User: The target is a bacterial type II toxin-antitoxin system PemK/MazF family toxin.

Target sequence: MLYRRGDVVLALFPNADLRTAKRRPVLIVQADNLGTGLGQTITAMITSNLARAGHPSRVFVSLATPEGQQTRLLADSVIMTDNLVTLLEVEIDRKIGTWSNMARVDAAIKYTLAIPSTGRTAKYQKKF

Starting nanobody: EVQLVESGGGLVQPGGSLRLSCAASGFTDDEYASGWFRQAPGQEREFVAAIDWERDYEDYSDSAEGRFTISRDNAKNTVYLQMNSLKPEDTGVYFCARRYFSRSGRLEWVWGQGTQVTVSS

Predicted complex (target, then binder):
């Protein structure tokens, strides 16, 4: 596969008119070398809508930081682990950058999918 | 040296339209993106729209989505912001900006001086 976990890529998404498409950034979150033999990958959508940037399912990307700058995103953005999309590799236009802090993404995915963290049950309390 | 010159601001009634222009001089090959920001009195400068100069990739703030359109004319080295259905809350100084990677690898900004947009009845 041409893309690796942590790559920020532009993917083609159909507009509501079903005749045109727009390029949107997504983060590759599927494990490298998953080995399914399918021409697809799991991604998290990225948005510049910051309204829910602080939610535990979301990861804020600041273009003021070196790690944010490496993404090549056009604005401060949010990686949405509550919006996971499986894309065909042919729907991916190209890589534009990388997000290096995948530990934050991992934590957000675990929260979104209700996957326990080490020690979480002993310390768990509502965080909303 | 790189200069960005905005134009097209003015006074307009609610529901009206304006087209802002941002002409660049002296800046060609290291640009990564161009965009528009705005600042209302007493507020921080906020993102409005951006376009990837070479990749036909655009992004908009929620307040701009559906009403504003960013575009570019590479031959004129000019970026435009078409603003439709203007509201009083769109009032502010609109700044053009360009983003490029410096020799140190940092993302840098060059700003224009701004153009005033006033939406009032």
């Amino acid at each position: 596969m041409l893309y690796r976990r942590g790559d920020v890529v532009l993917a083609l998404f159909p507009n509501a008119d079903l005749r045109t498409a727009k390029r949107r950034p997504v983060l590759i979150v599927q494990a490298d070398n998953l080995g399914t033999g399918l021409g697809q990958t799991i991604t998290a959508m990225i948005t510049s809508n910051l309204a829910r940037a602080g939610h535990p399912s979301r990861v804020f990307v600041s273009l003021a930081t070196p790690e944010g700058q490496q993404t090549r995103l056009l604005a401060d953005s949010v990686i949405m682990t509550d919006n996971l999309v499986t894309l065909l590799e042919v729907e991916i236009d190209r890589k534009i950058g990388t997000w290096s802090n995948m530990a934050r993404v991992d934590a957000a995915i675990k929260y979104t999918l209700a996957i326990p963290s080490t020690g979480r049950t002993a310390k768990y309390q509502k965080k909303f | 040296e790189v200069q960005l010159v905005e134009s097209g601001g003015g006074l307009v009634q609610p529901g009206g339209s304006l087209r802002l222009s941002c002409a660049a001089s002296g800046f060609t090959d290291d640009e990564y993106a161009s965009g528009w920001f705005r600042q209302a009195p007493g507020q921080e400068r906020e993102f409005v729209a951006a376009i990837d100069w070479e990749r036909d990739y655009e992004d908009y703030s929620d307040s701009a989505e559906g009403r504003f359109t960013i575009s570019r004319d590479n031959a004129k080295n000019t970026v435009y912001l078409q603003m439709n259905s203007l509201k009083p809350e769109d009032t502010g100084v609109y700044f053009c900006a360009r983003r490029y990677f410096s020799r140190s690898g940092r993302l840098e900004w060059v700003w224009g001086q701004g153009t005033q947009v006033t939406v009032s009845s």

Model: All structures and outcomes here come from computational prediction, with nothing measured in a lab.

User: Numbering each chain sequentially, the first trial is R99F in the binder's CDR3. What happens?

Model: Predicted affinity falls sharply. R99 only grazes target L63, L73 and L74, and with F99 the binder cannot be placed reliably. Such faint contacts don't explain so large a loss.

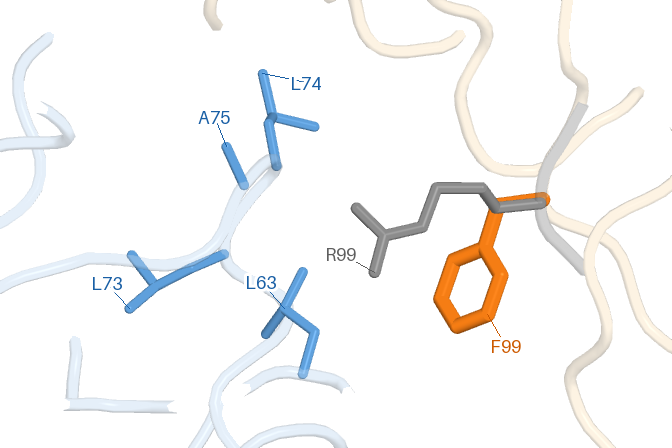
R99F overlaid on the earlier pose, with the old side chain gray, the new one orange and target L63, L73, L74 and A75 blue. The close-ups each come from a single predicted structure, whose polar contacts are dashed; a bond that most other predictions lack is treated as absent in the text.

User: What about E31D in CDR1?

Model: Predicted affinity is essentially unchanged, so E31 stays. Neither acid makes a lasting target contact, which may be why length matters little here.

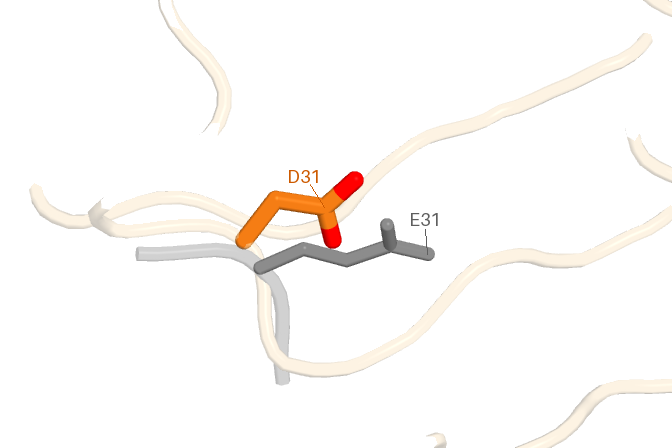
E31D, with no target residue near enough to draw.

User: And Y32L, next door?

Model: Predicted binding is weaker. Y32 rests against target R72 and hydrogen bonds to its backbone, while the variant's pose is uncertain. Leucine lacks both the ring and the hydroxyl, and either could matter.

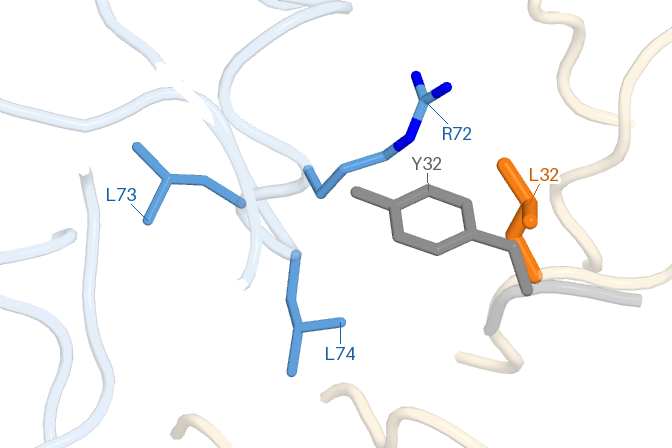
Y32L beside target R72, L73 and L74.

User: How does Y57V in CDR2 fare?

Model: It is computed to be highly unfavorable. Y57 lies against a nonpolar patch formed by target L10, P25 and L74. The variant has no dependable pose, perhaps because valine is too short to cover that patch.

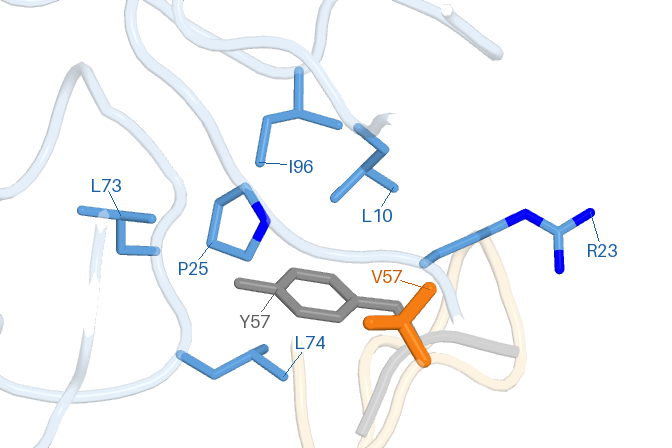
Y57V on the earlier pose, near target L10, P25 and L74.

User: What does D52W do in the same loop?

Model: Predicted affinity decreases greatly. D52 sits at the edge of contact with target L74 and R94, and no clear binding mode emerges for W52. Added bulk or the loss of an acid near R94 could be responsible.

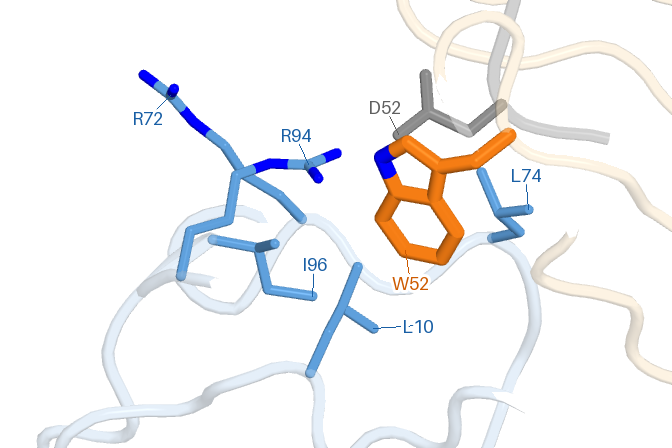
D52W with target L74, R94 and their neighbors.

User: And D52K?

Model: Predicted binding is again far weaker, with no reliable pose. Lysine would put a positive charge near target R94. Both replacements are larger and remove the negative charge, suggesting that a small acid suits this spot.

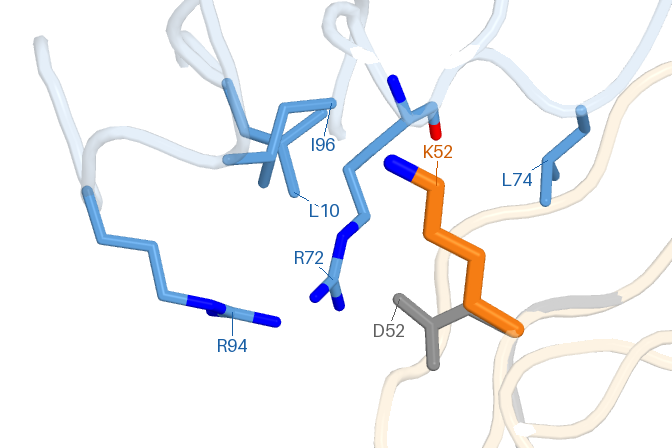
D52K on the earlier pose, near target L74 and R94.

User: Back at position 57, what about Y57T?

Model: Predicted affinity falls steeply, and the binder's placement becomes uncertain. Like valine, threonine is short and branched, so it probably cannot replace the ring against target L10, P25 and L74.

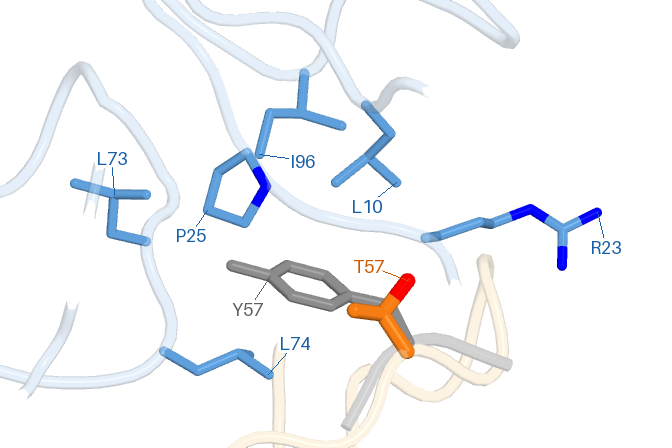
Y57T on the earlier pose, near target L10, P25 and L74.

User: What comes of D56E in CDR2?

Model: Predicted affinity holds about level. D56 just brushes target R23, whereas the longer E56 forms a salt bridge with it, and binder R55 gains contact with target I96. The extra contacts bring no clear benefit, so D56 stays.

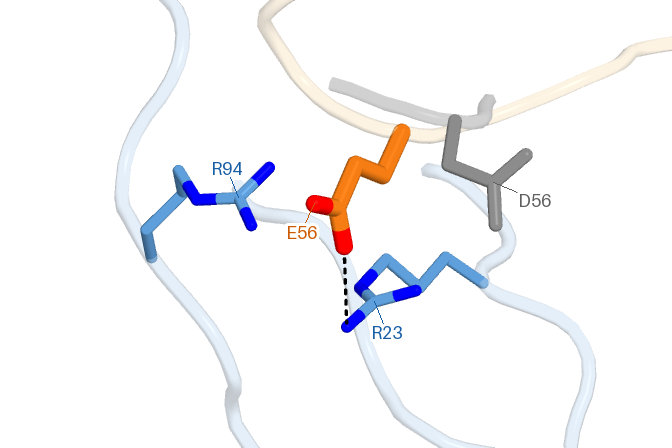
D56E beside target R23 and R94.

User: And its neighbor, R55D?

Model: This charge reversal is computed to be strongly unfavorable. R55 has no persistent target contact in the working design, and the variant has no trustworthy pose, so the contacts leave the loss unexplained.

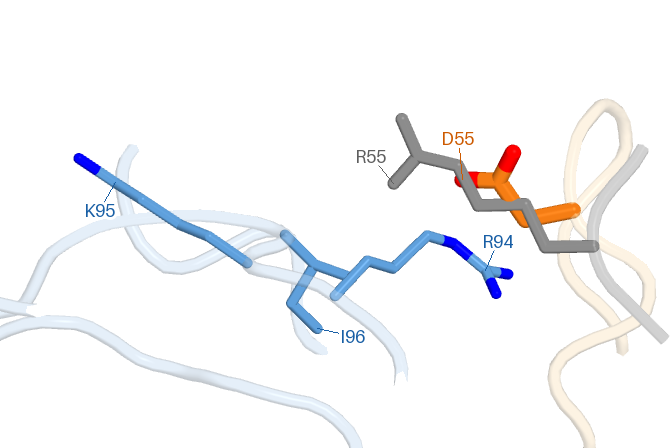
R55D beside target R94, K95 and I96.

User: Next is E58T, also in CDR2. What is the result?

Model: Predicted affinity increases, and E58T becomes the working design's first substitution. E58 lightly touches target L74, and T58 is similarly marginal against target K22 and L74. These contacts don't account for the gain, though an effect on the loop's shape is possible.

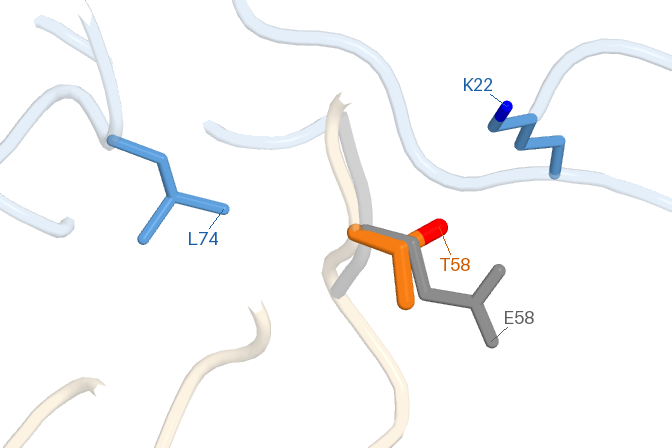
E58T beside target K22 and L74.

User: With T58 in place, what does R99F do?

Model: Predicted binding is much weaker. R99 now hydrogen bonds to the backbone of target R72 and L73, while the variant cannot be positioned with confidence. A phenyl ring cannot donate those bonds, a plausible reason for the loss.

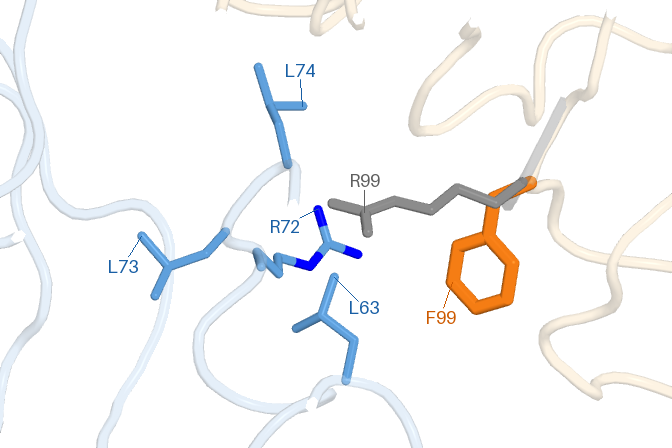
R99F on the earlier pose, near target L63, R72, L73 and L74.

User: How about T58V?

Model: Predicted affinity decreases, so T58 stays. Glancing contacts with target K22 and L74 give way to equally faint ones with R23 and L74. Valine has nearly threonine's shape but no hydroxyl, so this position may prefer a small polar residue to either a nonpolar one or the original glutamate.

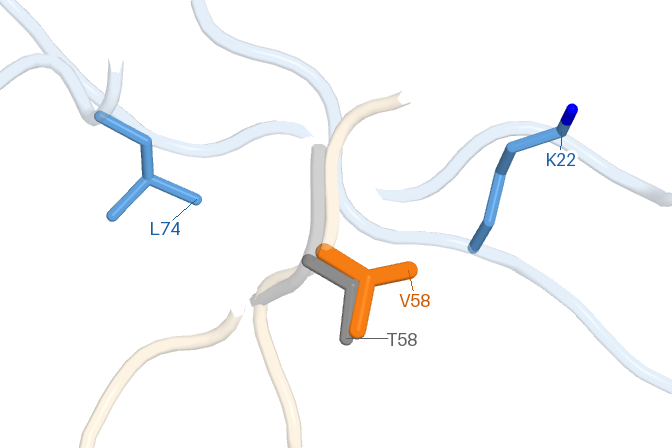
T58V beside target K22 and L74.

User: And Y57V on this working design?

Model: Predicted affinity falls a long way. Y57 here contacts target I96 as well as L10, P25 and L74, and valine again yields no reliable pose. This broad patch seems to need a large side chain.

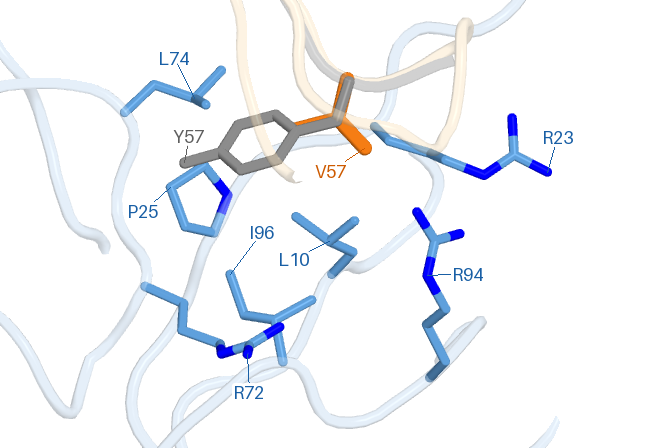
Y57V on the earlier pose, near target L10, P25, L74 and I96.

User: What happens with F101P in CDR3?

Model: Predicted binding is stronger, and F101P joins E58T in the working design. F101 leans on target R72, whereas P101 has no consistent target contact. Meanwhile, binder R99 loses its hydrogen bond to the backbone of target L73 and gains one to that of L63. Proline restricts the backbone, so the benefit may come from reshaping the loop.

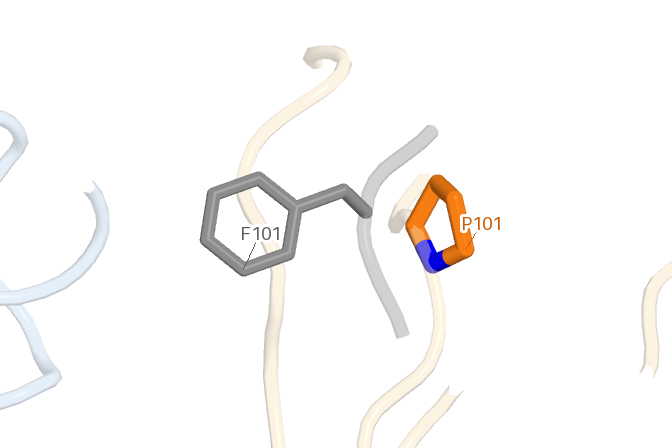
F101P with the old binder laid onto the new pose and no target residue close enough to show.

User: How does R99F fare alongside P101?

Model: Once more it is computed to be very unfavorable, leaving the pose unresolved. R99 now nestles against target L63 and hydrogen bonds to its backbone. Losses in three backgrounds suggest that arginine's reach, charge or hydrogen bonding matters even as its partners shift.

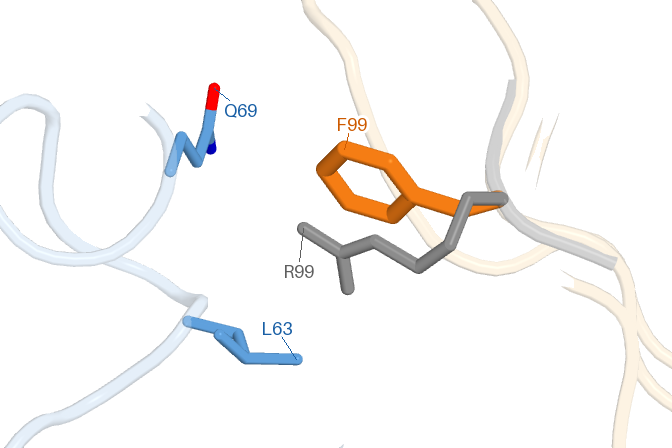
R99F on the earlier pose, near target L63 and Q69.

User: What about R106L, further along CDR3?

Model: Predicted affinity rises, and the working design takes on R106L. R106 sits against target P66, while L106 contacts both P66 and Q69. Binder framework residue F47 also gains contact with target S48. A compact nonpolar side chain may fit the proline ring and the glutamine's carbon chain better than a charged one.

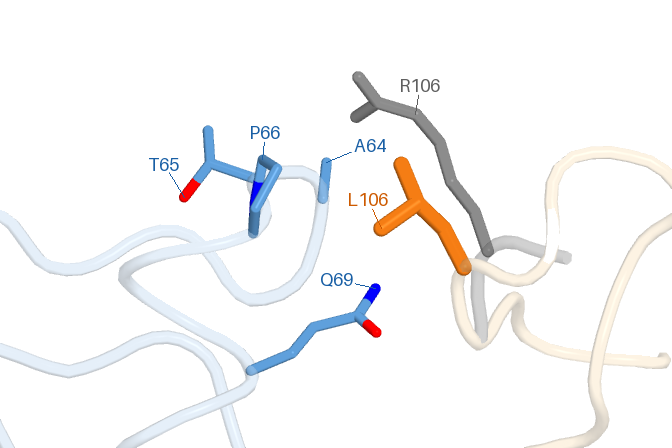
R106L beside target A64, T65, P66 and Q69.

User: And S102G in that loop?

Model: Predicted binding is about the same, and S102 is retained. Neither residue engages the target steadily, so there is apparently little to gain or lose.

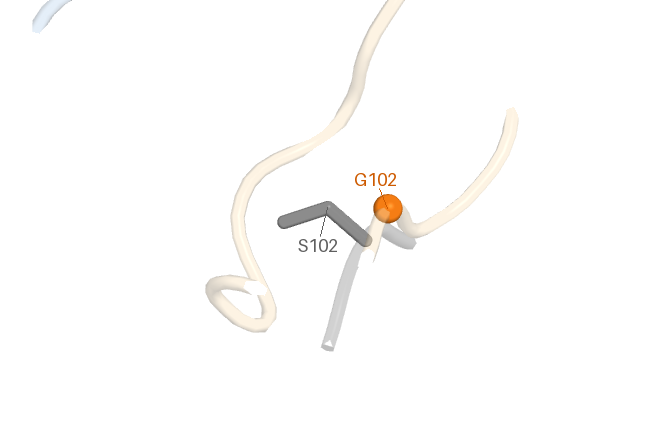
S102G, with no target residue within drawing distance.

User: Which design is best overall?

Model: The one carrying E58T+F101P+R106L. Its predicted binding is far stronger than the starting nanobody's, and its interface is modelled with confidence.

Final sequence: EVQLVESGGGLVQPGGSLRLSCAASGFTDDEYASGWFRQAPGQEREFVAAIDWERDYTDYSDSAEGRFTISRDNAKNTVYLQMNSLKPEDTGVYFCARRYPSRSGLLEWVWGQGTQVTVSS

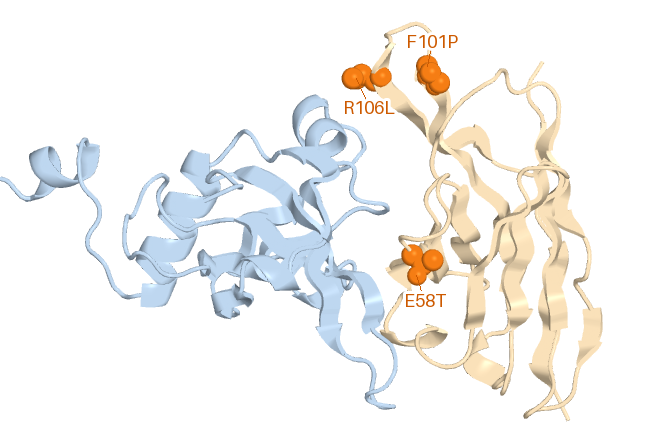
The whole final complex, with the target pale blue, the binder pale orange and the E58T+F101P+R106L side chains as orange spheres.

User: What does this target want from a binder?

Model: The predictions favor nonpolar packing supported by polar contacts. In CDR2, that means the large aromatic Y57 against target L10, L74 and I96, and the small acid D52, which in the final model joins binder E54 and D56 in salt bridges to target R94. In CDR3, they favor R99 donating a hydrogen bond to the backbone of target L63, and nonpolar L106 against target P66 and Q69. Small, polar T58 and rigid P101 seem to help indirectly.

Other modelled contacts are untested by substitution. Binder A50 and D59 meet target L74, binder F47 meets target S48 and A75, and binder L107 meets target Q69. Binder D59 and D62 hydrogen bond to target S48 and N49 respectively, and binder E65 forms a salt bridge with target K22.

On the binder, the predictions argue against short branched residues at 57, tryptophan or lysine at 52, phenylalanine at 99 and aspartate at 55, and less severely against leucine at 32 and valine at 58. Several of these positions hardly contact the target in the starting model, so sparse contacts alone are no reason to treat a residue as free to change.